Side-chain replacements in a minibinder for phosphoglycerate mutase

The target is a phosphoglycerate mutase from Alphaproteobacteria, possibly a single domain of the protein. Its binding site combines a largely nonpolar helical patch with polar loops and several arginines.

Target sequence: MARITLFRHAKAEYPLAGKDDYNRTLAPRGRRNADRMGRFILENNLIPDLVIVSGAARTRETYDRASVHWPSLPTIFTDSIYEASATTILTAIEAHGGDLQNVMVIGHNPGLAVLLHHLVDSSIAHTDLSHFPTSCVADIVFDAPSISEIDIEAGRLCSFMRVRELRD

Starting minibinder, 71 residues: GLSLAEQVAAVIARRGLPPIPLANIERALARLPDEIYAQLRALSNPDAVKILADYVNDNFGIGGDDDDDDQ

In silico complex, binder last:
């Protein structure tokens, strides 16, 4: 079954006057929480075939901290999903991972949250999809053999993990 | 009726988070491209406002997200 995992970057430092957003780094709590979520991903068999990471510092740092616990895997860093729309993110998933089963994106709101809303079958969703905080991981499964064959809006939300719910 | 920025401010207040000046909310919302807003219109207004509130708080909030760990 095909699987898309959406991973919102961990808590970043607040924006400051005179500093560009692209290079804004994680806050200390965000660095700890990226590591913690990376362990959750490993322990729950959510390691993907491919990770697509926004080129921004906060998304790169989220990946770096989370993946410390992971085996080596194909990873793409791209500015195309930096603060991108849901449609652009989905296009990137299909372009890089269409033939794969399991693809993870480390990205930004609001595009990530909008994409989550579009992927999950609204008739069976039981969680508040509109609140997708930093470090949150959403794991959506489709009855399809590969990413290129998924039926959008037919995904089942199998995991929705917030940092406060972690047991570590 | 309330402006979009005011609706976002109301969500932040209902979540018990420190308030963000309305001008800062407006500035954060102005950064988003029209394509994002087109996609948000496909959702209910409460869902769209909640998504925007998460985005605004991430960029301008001094508190954590609602679901940051309570360690």
């Amino acid at each position: 079954m095909a699987r898309i995992t959406l991973f919102r970057h961990a808590k970043a430092e607040y924006p400051l006057a005179g500093k560009d957003d692209y290079n804004r780094t994680l806050a200390p709590r965000g660095r700890r929480n990226a590591d913690r979520m990376g362990r959750f991903i490993l322990e729950n068999n959510l390691i993907p075939d491919l990770v697509i990471v926004s080129g921004a510092a906060r998304t790169r740092e989220t990946y770096d901290r989370a993946s410390v616990h992971w085996p080596s895997l194909p990873t793409i860093f791209t500015d195309s999903i930096y603060e991108a729309s849901a449609t652009t993110i989905l296009t990137a998933i299909e372009a890089h991972g269409g033939d794969l089963q399991n693809v993870m994106v480390i990205g930004h709101n609001p595009g990530l949250a909008v994409l989550l809303h579009h992927l999950v079958d609204s008739s069976i969703a039981h969680t508040d999809l509109s609140h997708f905080p930093t470090s949150c991981v959403a794991d959506i499964v489709f009855d399809a053999p590969s990413i290129s064959e998924i039926d959008i809006e037919a995904g089942r939300l199998c995991s929705f993990m917030r940092v406060r719910e972690l047991r570590d | 009726g309330l402006s979009l920025a005011e609706q976002v401010a109301a969500v932040i207040a209902r979540r018990g988070l420190p308030p963000i000046p309305l001008a800062n909310i407006e500035r954060a919302l102005a950064r988003l491209p029209d394509e994002i807003y087109a996609q948000l219109r496909a959702l209910s207004n409460p869902d769209a406002v909640k998504i925007l509130a998460d985005y605004v708080n991430d960029n301008f909030g001094i508190g954590g997200d609602d679901d940051d760990d309570d360690q």

All structures and outcomes here come from computer prediction, with nothing measured in a lab. Each design is made from and compared with the template, the best design so far, which is initially the starting sequence.

Q: What comes of changing binder arginine 15 to glutamine, in helix 1?

A: Predicted binding is reduced. Arg15 rests against target His131, and with glutamine the binder has no reliable placement. The shorter side chain may be unable to reach the histidine.

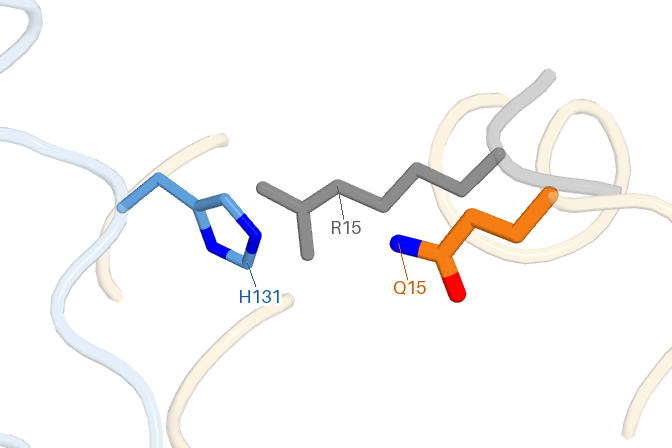
Arginine 15 to glutamine on the template's pose near His131, with the old side chain gray, the new one orange and target residues blue. Here and below, any dashes link polar atoms that lie close in one sampled model; the text follows the consensus of the predictions, so the two can differ.

Q: How does the binder fare with aspartate 47 to alanine in helix 4, plus isoleucine 62 to leucine in the tail that follows?

A: It scores about level with the template, which stays. Ala47 gives up a hydrogen bond to target Ser130 and most contact with target His117, but removes a negative charge near target Asp128, so loss and relief may cancel. Leu62 only grazes target Tyr14, without the earlier backbone hydrogen bond.

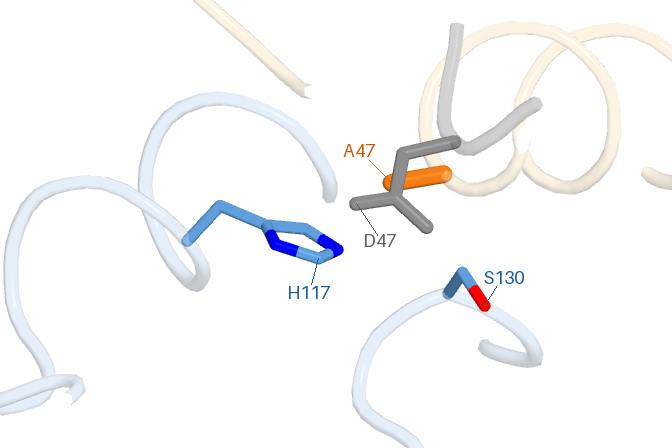
Aspartate 47 to alanine, beside target His117 and Ser130.

Q: What about two binder loop replacements, leucine 43 to alanine and aspartate 65 to glutamate?

A: The design comes out behind in the prediction. In the template, Leu43 lies against target His117 and Asp65 hydrogen-bonds to target Thr134. Trimming one or lengthening the other could spoil these contacts, but the modelled complex is too uncertain to say which.

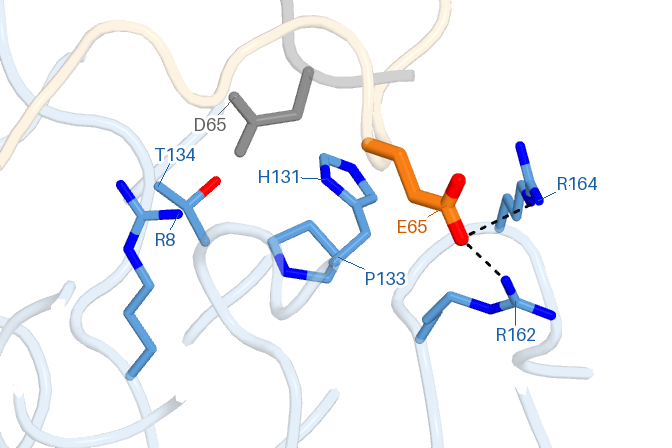
Aspartate 65 to glutamate, with target Arg8, Pro133 and Thr134.

Q: What is the effect of aspartate 66 to leucine in the binder's tail?

A: It is expected to reduce affinity, and no dependable bound arrangement emerges. Asp66 bonds to target Arg164 through its backbone, which leucine could also do, so that contact does not explain the result.

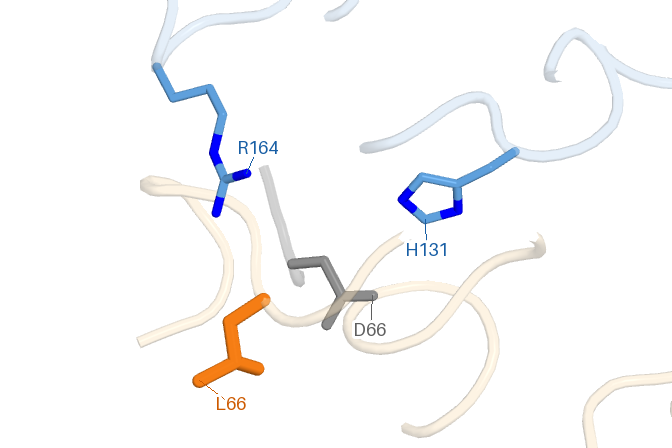
Aspartate 66 to leucine, near target His131 and Arg164.

Q: In binder helix 4, what does aspartate 54 to lysine do?

A: The design scores below the template. Asp54 touches target His131 and hydrogen-bonds to both it and the target's Phe132 backbone, whereas the lysine variant cannot be placed with confidence. A long, positive side chain may fit poorly so near target Arg8.

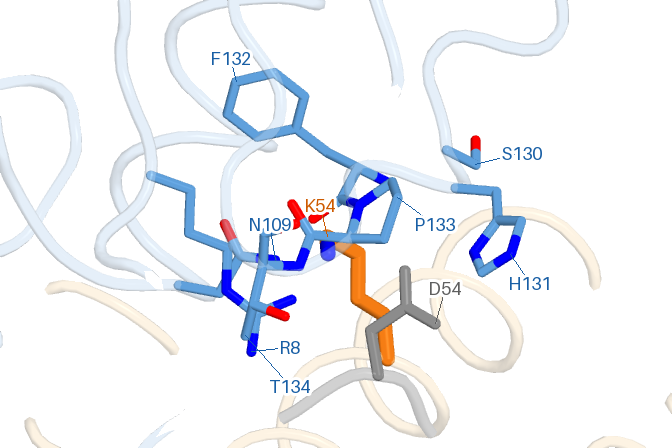
Aspartate 54 to lysine on the template's pose, among target Arg8, His131 and Phe132.

Q: How does binder aspartate 47 to serine perform alongside aspartate 67 to glutamate in the tail?

A: Predicted binding is essentially unchanged, and neither is kept. Ser47 preserves the hydrogen bond to target Ser130. Glu67 touches target Arg164 without the former salt bridge and backbone bond, and binder Ile62 loses its bond to target Tyr14. These tail contacts seem dispensable here, unless Ser47 compensates.

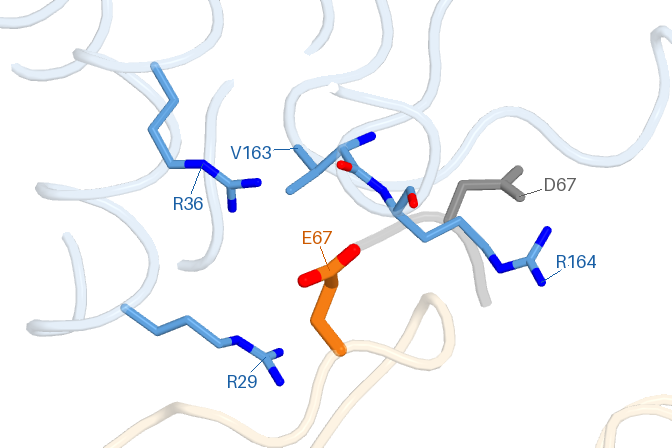
Aspartate 67 to glutamate near target Val163 and Arg164, with the old binder overlaid on the new pose.

Q: What follows from isoleucine 51 to histidine in binder helix 4?

A: The design underperforms in silico. Ile51 nestles against target Pro110, Ala113 and Ser130, while histidine leaves the binding mode unresolved. A polar ring probably suits this mostly nonpolar patch less well than a branched hydrocarbon.

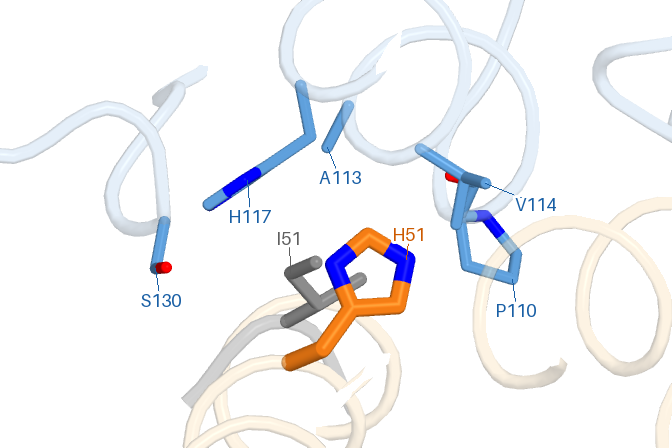
Isoleucine 51 to histidine on the template's pose, facing target Pro110, Ala113 and Ser130.

Q: Suppose the binder takes asparagine 59 to arginine in helix 4 and aspartate 69 to alanine in the tail. What happens?

A: Predicted binding is improved, and this becomes the template. Arg59 trades a hydrogen bond to target Arg24 for salt bridges with target Asp21 and Glu83, despite Arg24's nearby positive charge. Binder Asp58 now pairs with that arginine, and binder Arg15 and Asp54 gain hydrogen bonds. Ala69 loses a salt bridge to target Arg36. The new pairings plausibly outweigh that loss, though neither replacement is tested alone.

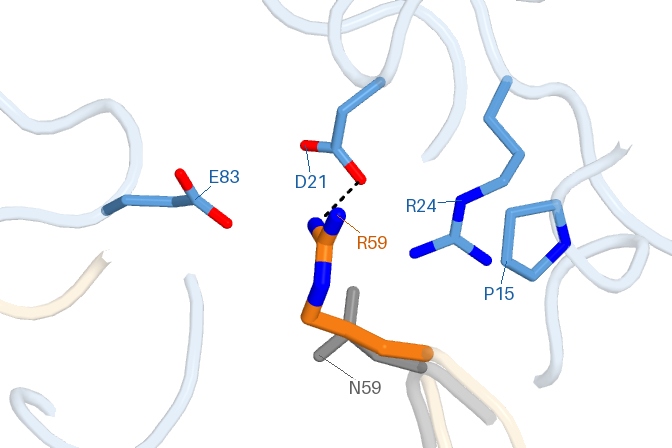
Asparagine 59 to arginine, with target Asp21, Arg24 and Glu83.

Q: What if that binder charge is reversed, arginine 59 to aspartate?

A: The prediction is about even, so Arg59 stays. Aspartate forms a salt bridge with target Arg24 in place of those with target Asp21 and Glu83. This region offers both charges, which may be why either residue serves.

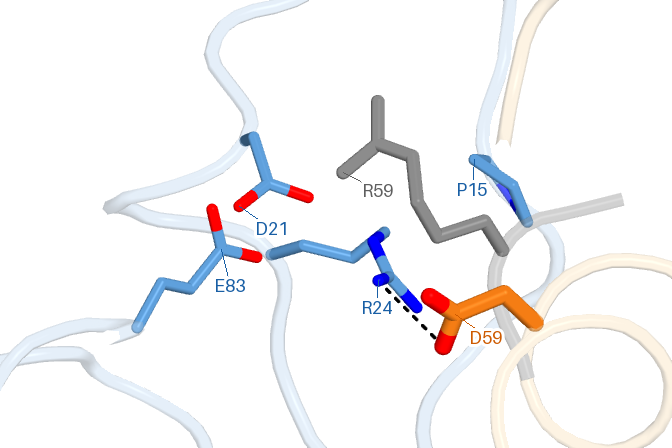
Arginine 59 to aspartate, with target Asp21, Arg24 and Glu83.

Q: How does glycine 63 to methionine, in the binder's tail, compare?

A: Expected affinity is about the same, and the template stands. Gly63 has no steady partner, and methionine merely brushes target Arg29. Contacts gained elsewhere with target Tyr14 and Lys11 bring no evident benefit.

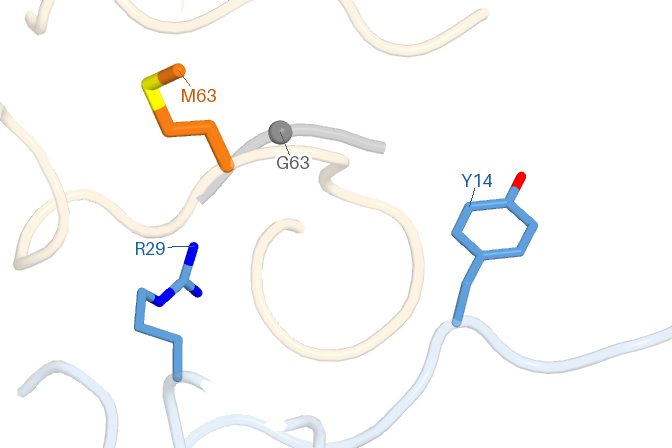
Glycine 63 to methionine, near target Tyr14 and Arg29.

Q: What results from leucine 43 to asparagine with aspartate 67 to glutamine, both in binder loops?

A: The design scores far below the template and has no trustworthy docked position. Leu43 leans on target His117, while Asp67 only skims target Val163 and Arg164. Both designs lacking Leu43 fall behind, suggesting that its nonpolar bulk matters, but each carries a second replacement.

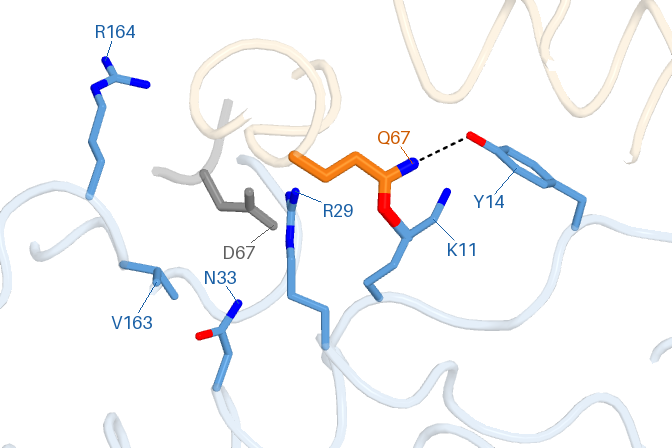
Aspartate 67 to glutamine, with target Arg29, Val163 and Arg164.

Q: Where does the binder land with aspartate 47 to valine in helix 4 and aspartate 70 to asparagine in the tail?

A: It comes out ahead in the prediction, and both are carried forward. Val47 loses the hydrogen bond to target Ser130 but keeps the packing against target His117 and Ser130, without repelling target Asp128. Alanine and serine may be too small to pack as well. Position 70, previously free, lightly touches target Arg164, and binder Asp58 gains a salt bridge to target Arg58. The credit cannot be divided between the replacements.

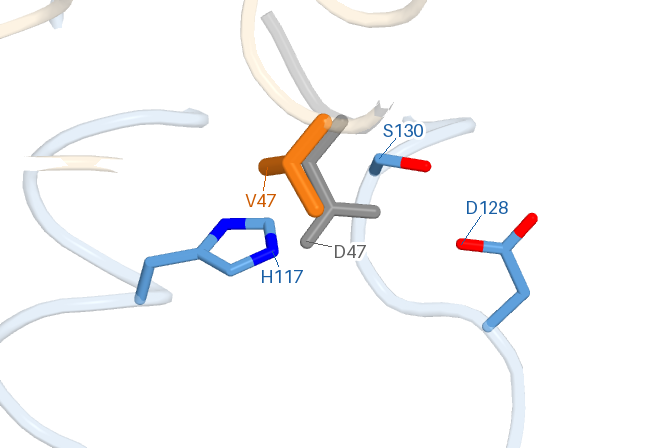
Aspartate 47 to valine, beside target His117, Asp128 and Ser130.

Q: In binder helix 3, what does glutamate 35 to leucine do?

A: It is expected to reduce affinity. Leucine still contacts target Ser85 but cannot hydrogen-bond to it as glutamate does, and the bridge from binder Asp58 to target Arg58 disappears. The serine appears to favor a polar partner.

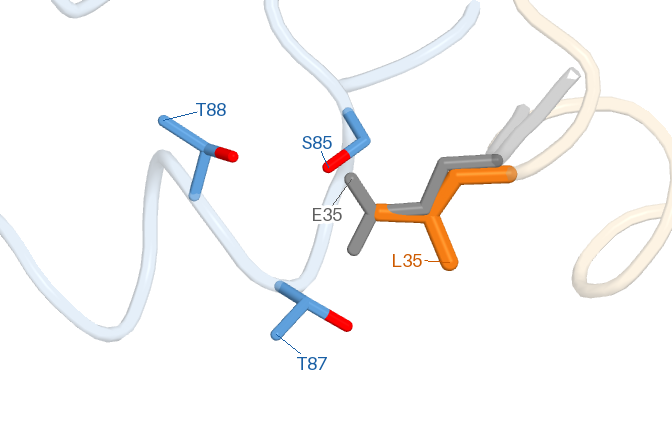
Glutamate 35 to leucine, near target Ser85, Thr87 and Thr88.

Q: What is the outcome of aspartate 54 to serine in binder helix 4?

A: The design scores far above the template and takes its place. Ser54 keeps the backbone hydrogen bond to target Arg8 and exchanges bonds with target His131 and Phe132 for one with target Asn109. In the tail, binder Asp67 leaves target Arg29 for bonds with target Arg162 and Arg164, and binder Gly63 releases target Tyr14. Given the lysine result, a small, neutral, polar residue seems to fit best.

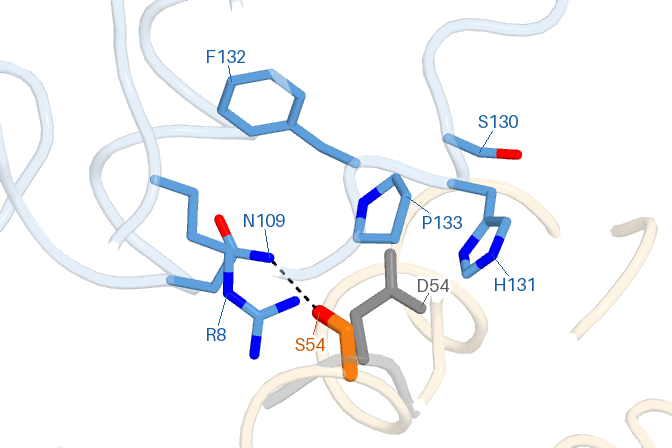
Aspartate 54 to serine, among target Arg8, Asn109 and His131.

Q: How does the binder respond to glutamine 39 to glutamate in helix 3, with valine 47 to aspartate in helix 4?

A: Predicted binding is greatly reduced, leaving no credible model of the complex. Gln39 hydrogen-bonds to target Thr87 and the target's Ala86 backbone, and glutamate lacks its donor group. Replacing Val47, which rests on target His117 and Ser130, restores a negative charge that earlier lay near target Asp128. Either may contribute.

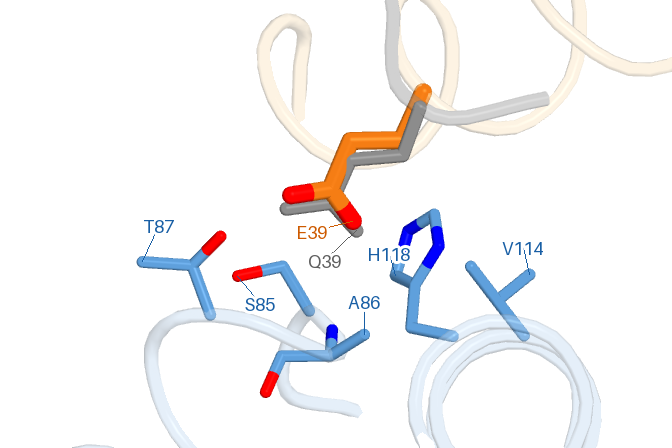
Glutamine 39 to glutamate on the template's pose, by target Ala86 and Thr87.

Q: What about binder tyrosine 55 to arginine in helix 4, together with isoleucine 62 to valine in the tail?

A: The design underperforms by a wide margin in silico, and its placement is uncertain. Tyr55 covers target Asn109 and Pro110, whereas Ile62 scarcely reaches target Tyr14. Swapping the ring for a positive charge near target Arg8 is the likelier cause, though it is not isolated.

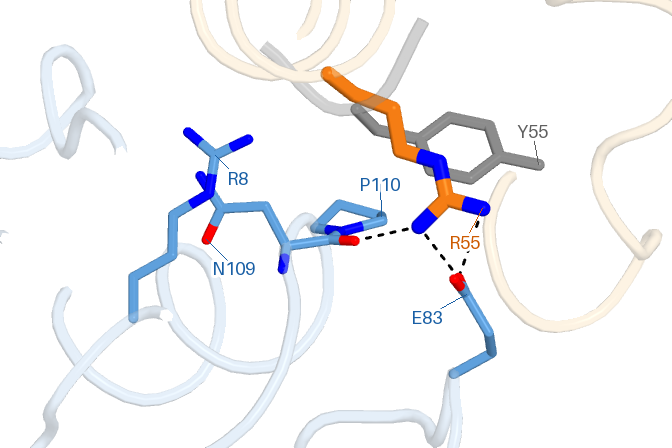
Tyrosine 55 to arginine, with target Arg8, Asn109 and Pro110.

Q: What comes of phenylalanine 60 to glutamate in binder helix 4?

A: It is expected to enhance affinity and joins the template. Both residues make only glancing contact with target Pro15. Elsewhere, binder Ala69 gains a backbone hydrogen bond to target His131, and binder Asp67 loses contact with target Val163. The local contacts offer no clear explanation.

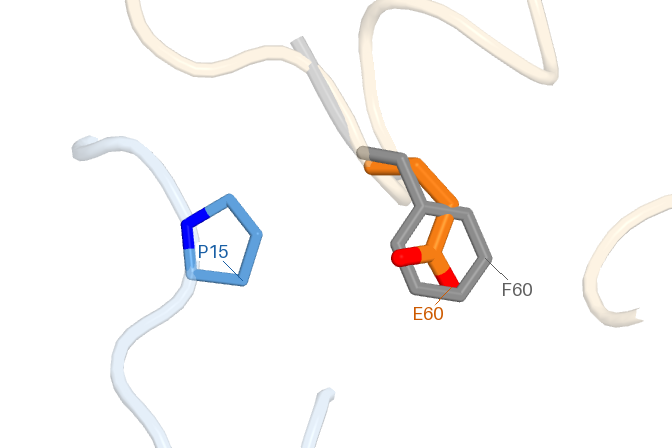
Phenylalanine 60 to glutamate, beside target Pro15.

Q: How do alanine 53 to valine and glutamate 60 to tyrosine, both in binder helix 4, perform?

A: The pair scores below the template. Neither residue at 53 steadily contacts the target, and Tyr60 just grazes target Tyr14 and Pro15. Despite gains elsewhere, binder Arg15 loses target His131 and binder Arg59 loses its bridge to target Glu83, which may account for the decline.

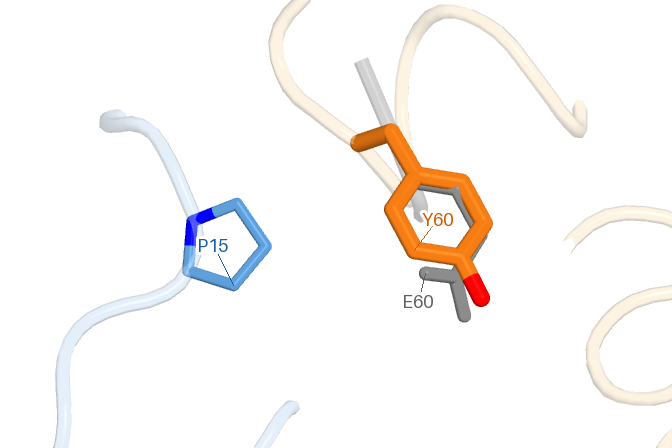
Glutamate 60 to tyrosine, beside target Pro15.

The best design overall carries Val47, Ser54, Arg59, Glu60, Ala69 and Asn70. It comes out far ahead of the start in the prediction, with a confidently modelled interface.

Final sequence: GLSLAEQVAAVIARRGLPPIPLANIERALARLPDEIYAQLRALSNPVAVKILASYVNDREGIGGDDDDANQ

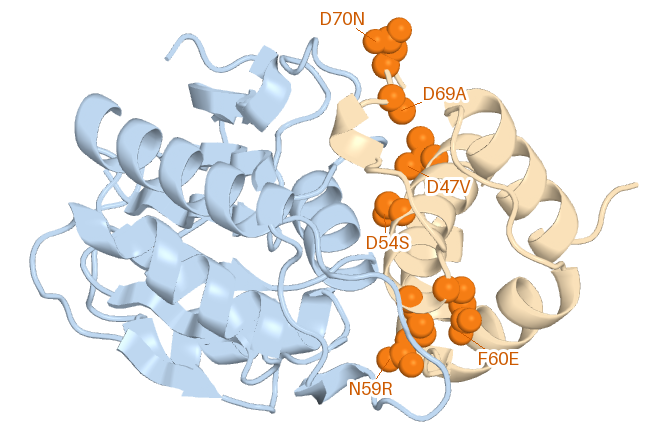
The final complex, with the target pale blue, the binder pale orange and side chains that differ from the start as orange spheres.

The predictions favor a nonpolar center, with binder Leu32, Ile36, Leu40, Ile51 and Tyr55 covering the patch around target Pro110 and Val114, and binder Leu43 and Val47 against target His117. Around it, they favor hydrogen-bonding side chains: binder Glu35 for target Ser85, binder Gln39 for target Ala86 and Thr87, binder Arg15 for target His131, and especially the small binder Ser54 for target Asn109.

Charge pairing completes the modelled interface. Binder Lys50 meets target Asp128, binder Asp58 and the acidic tail meet the target's arginines, and binder position 59 accepts either charge. At binder position 60, glutamate is preferred to the aromatic residues tried. In the binder, the predictions argue against shortening Arg15, a polar ring at 51, lysine at 54 and leucine at 35 or 66. Less certainly, because the evidence comes from paired replacements, they disfavor losing Leu43 or Tyr55 and placing acids at 39 or 47.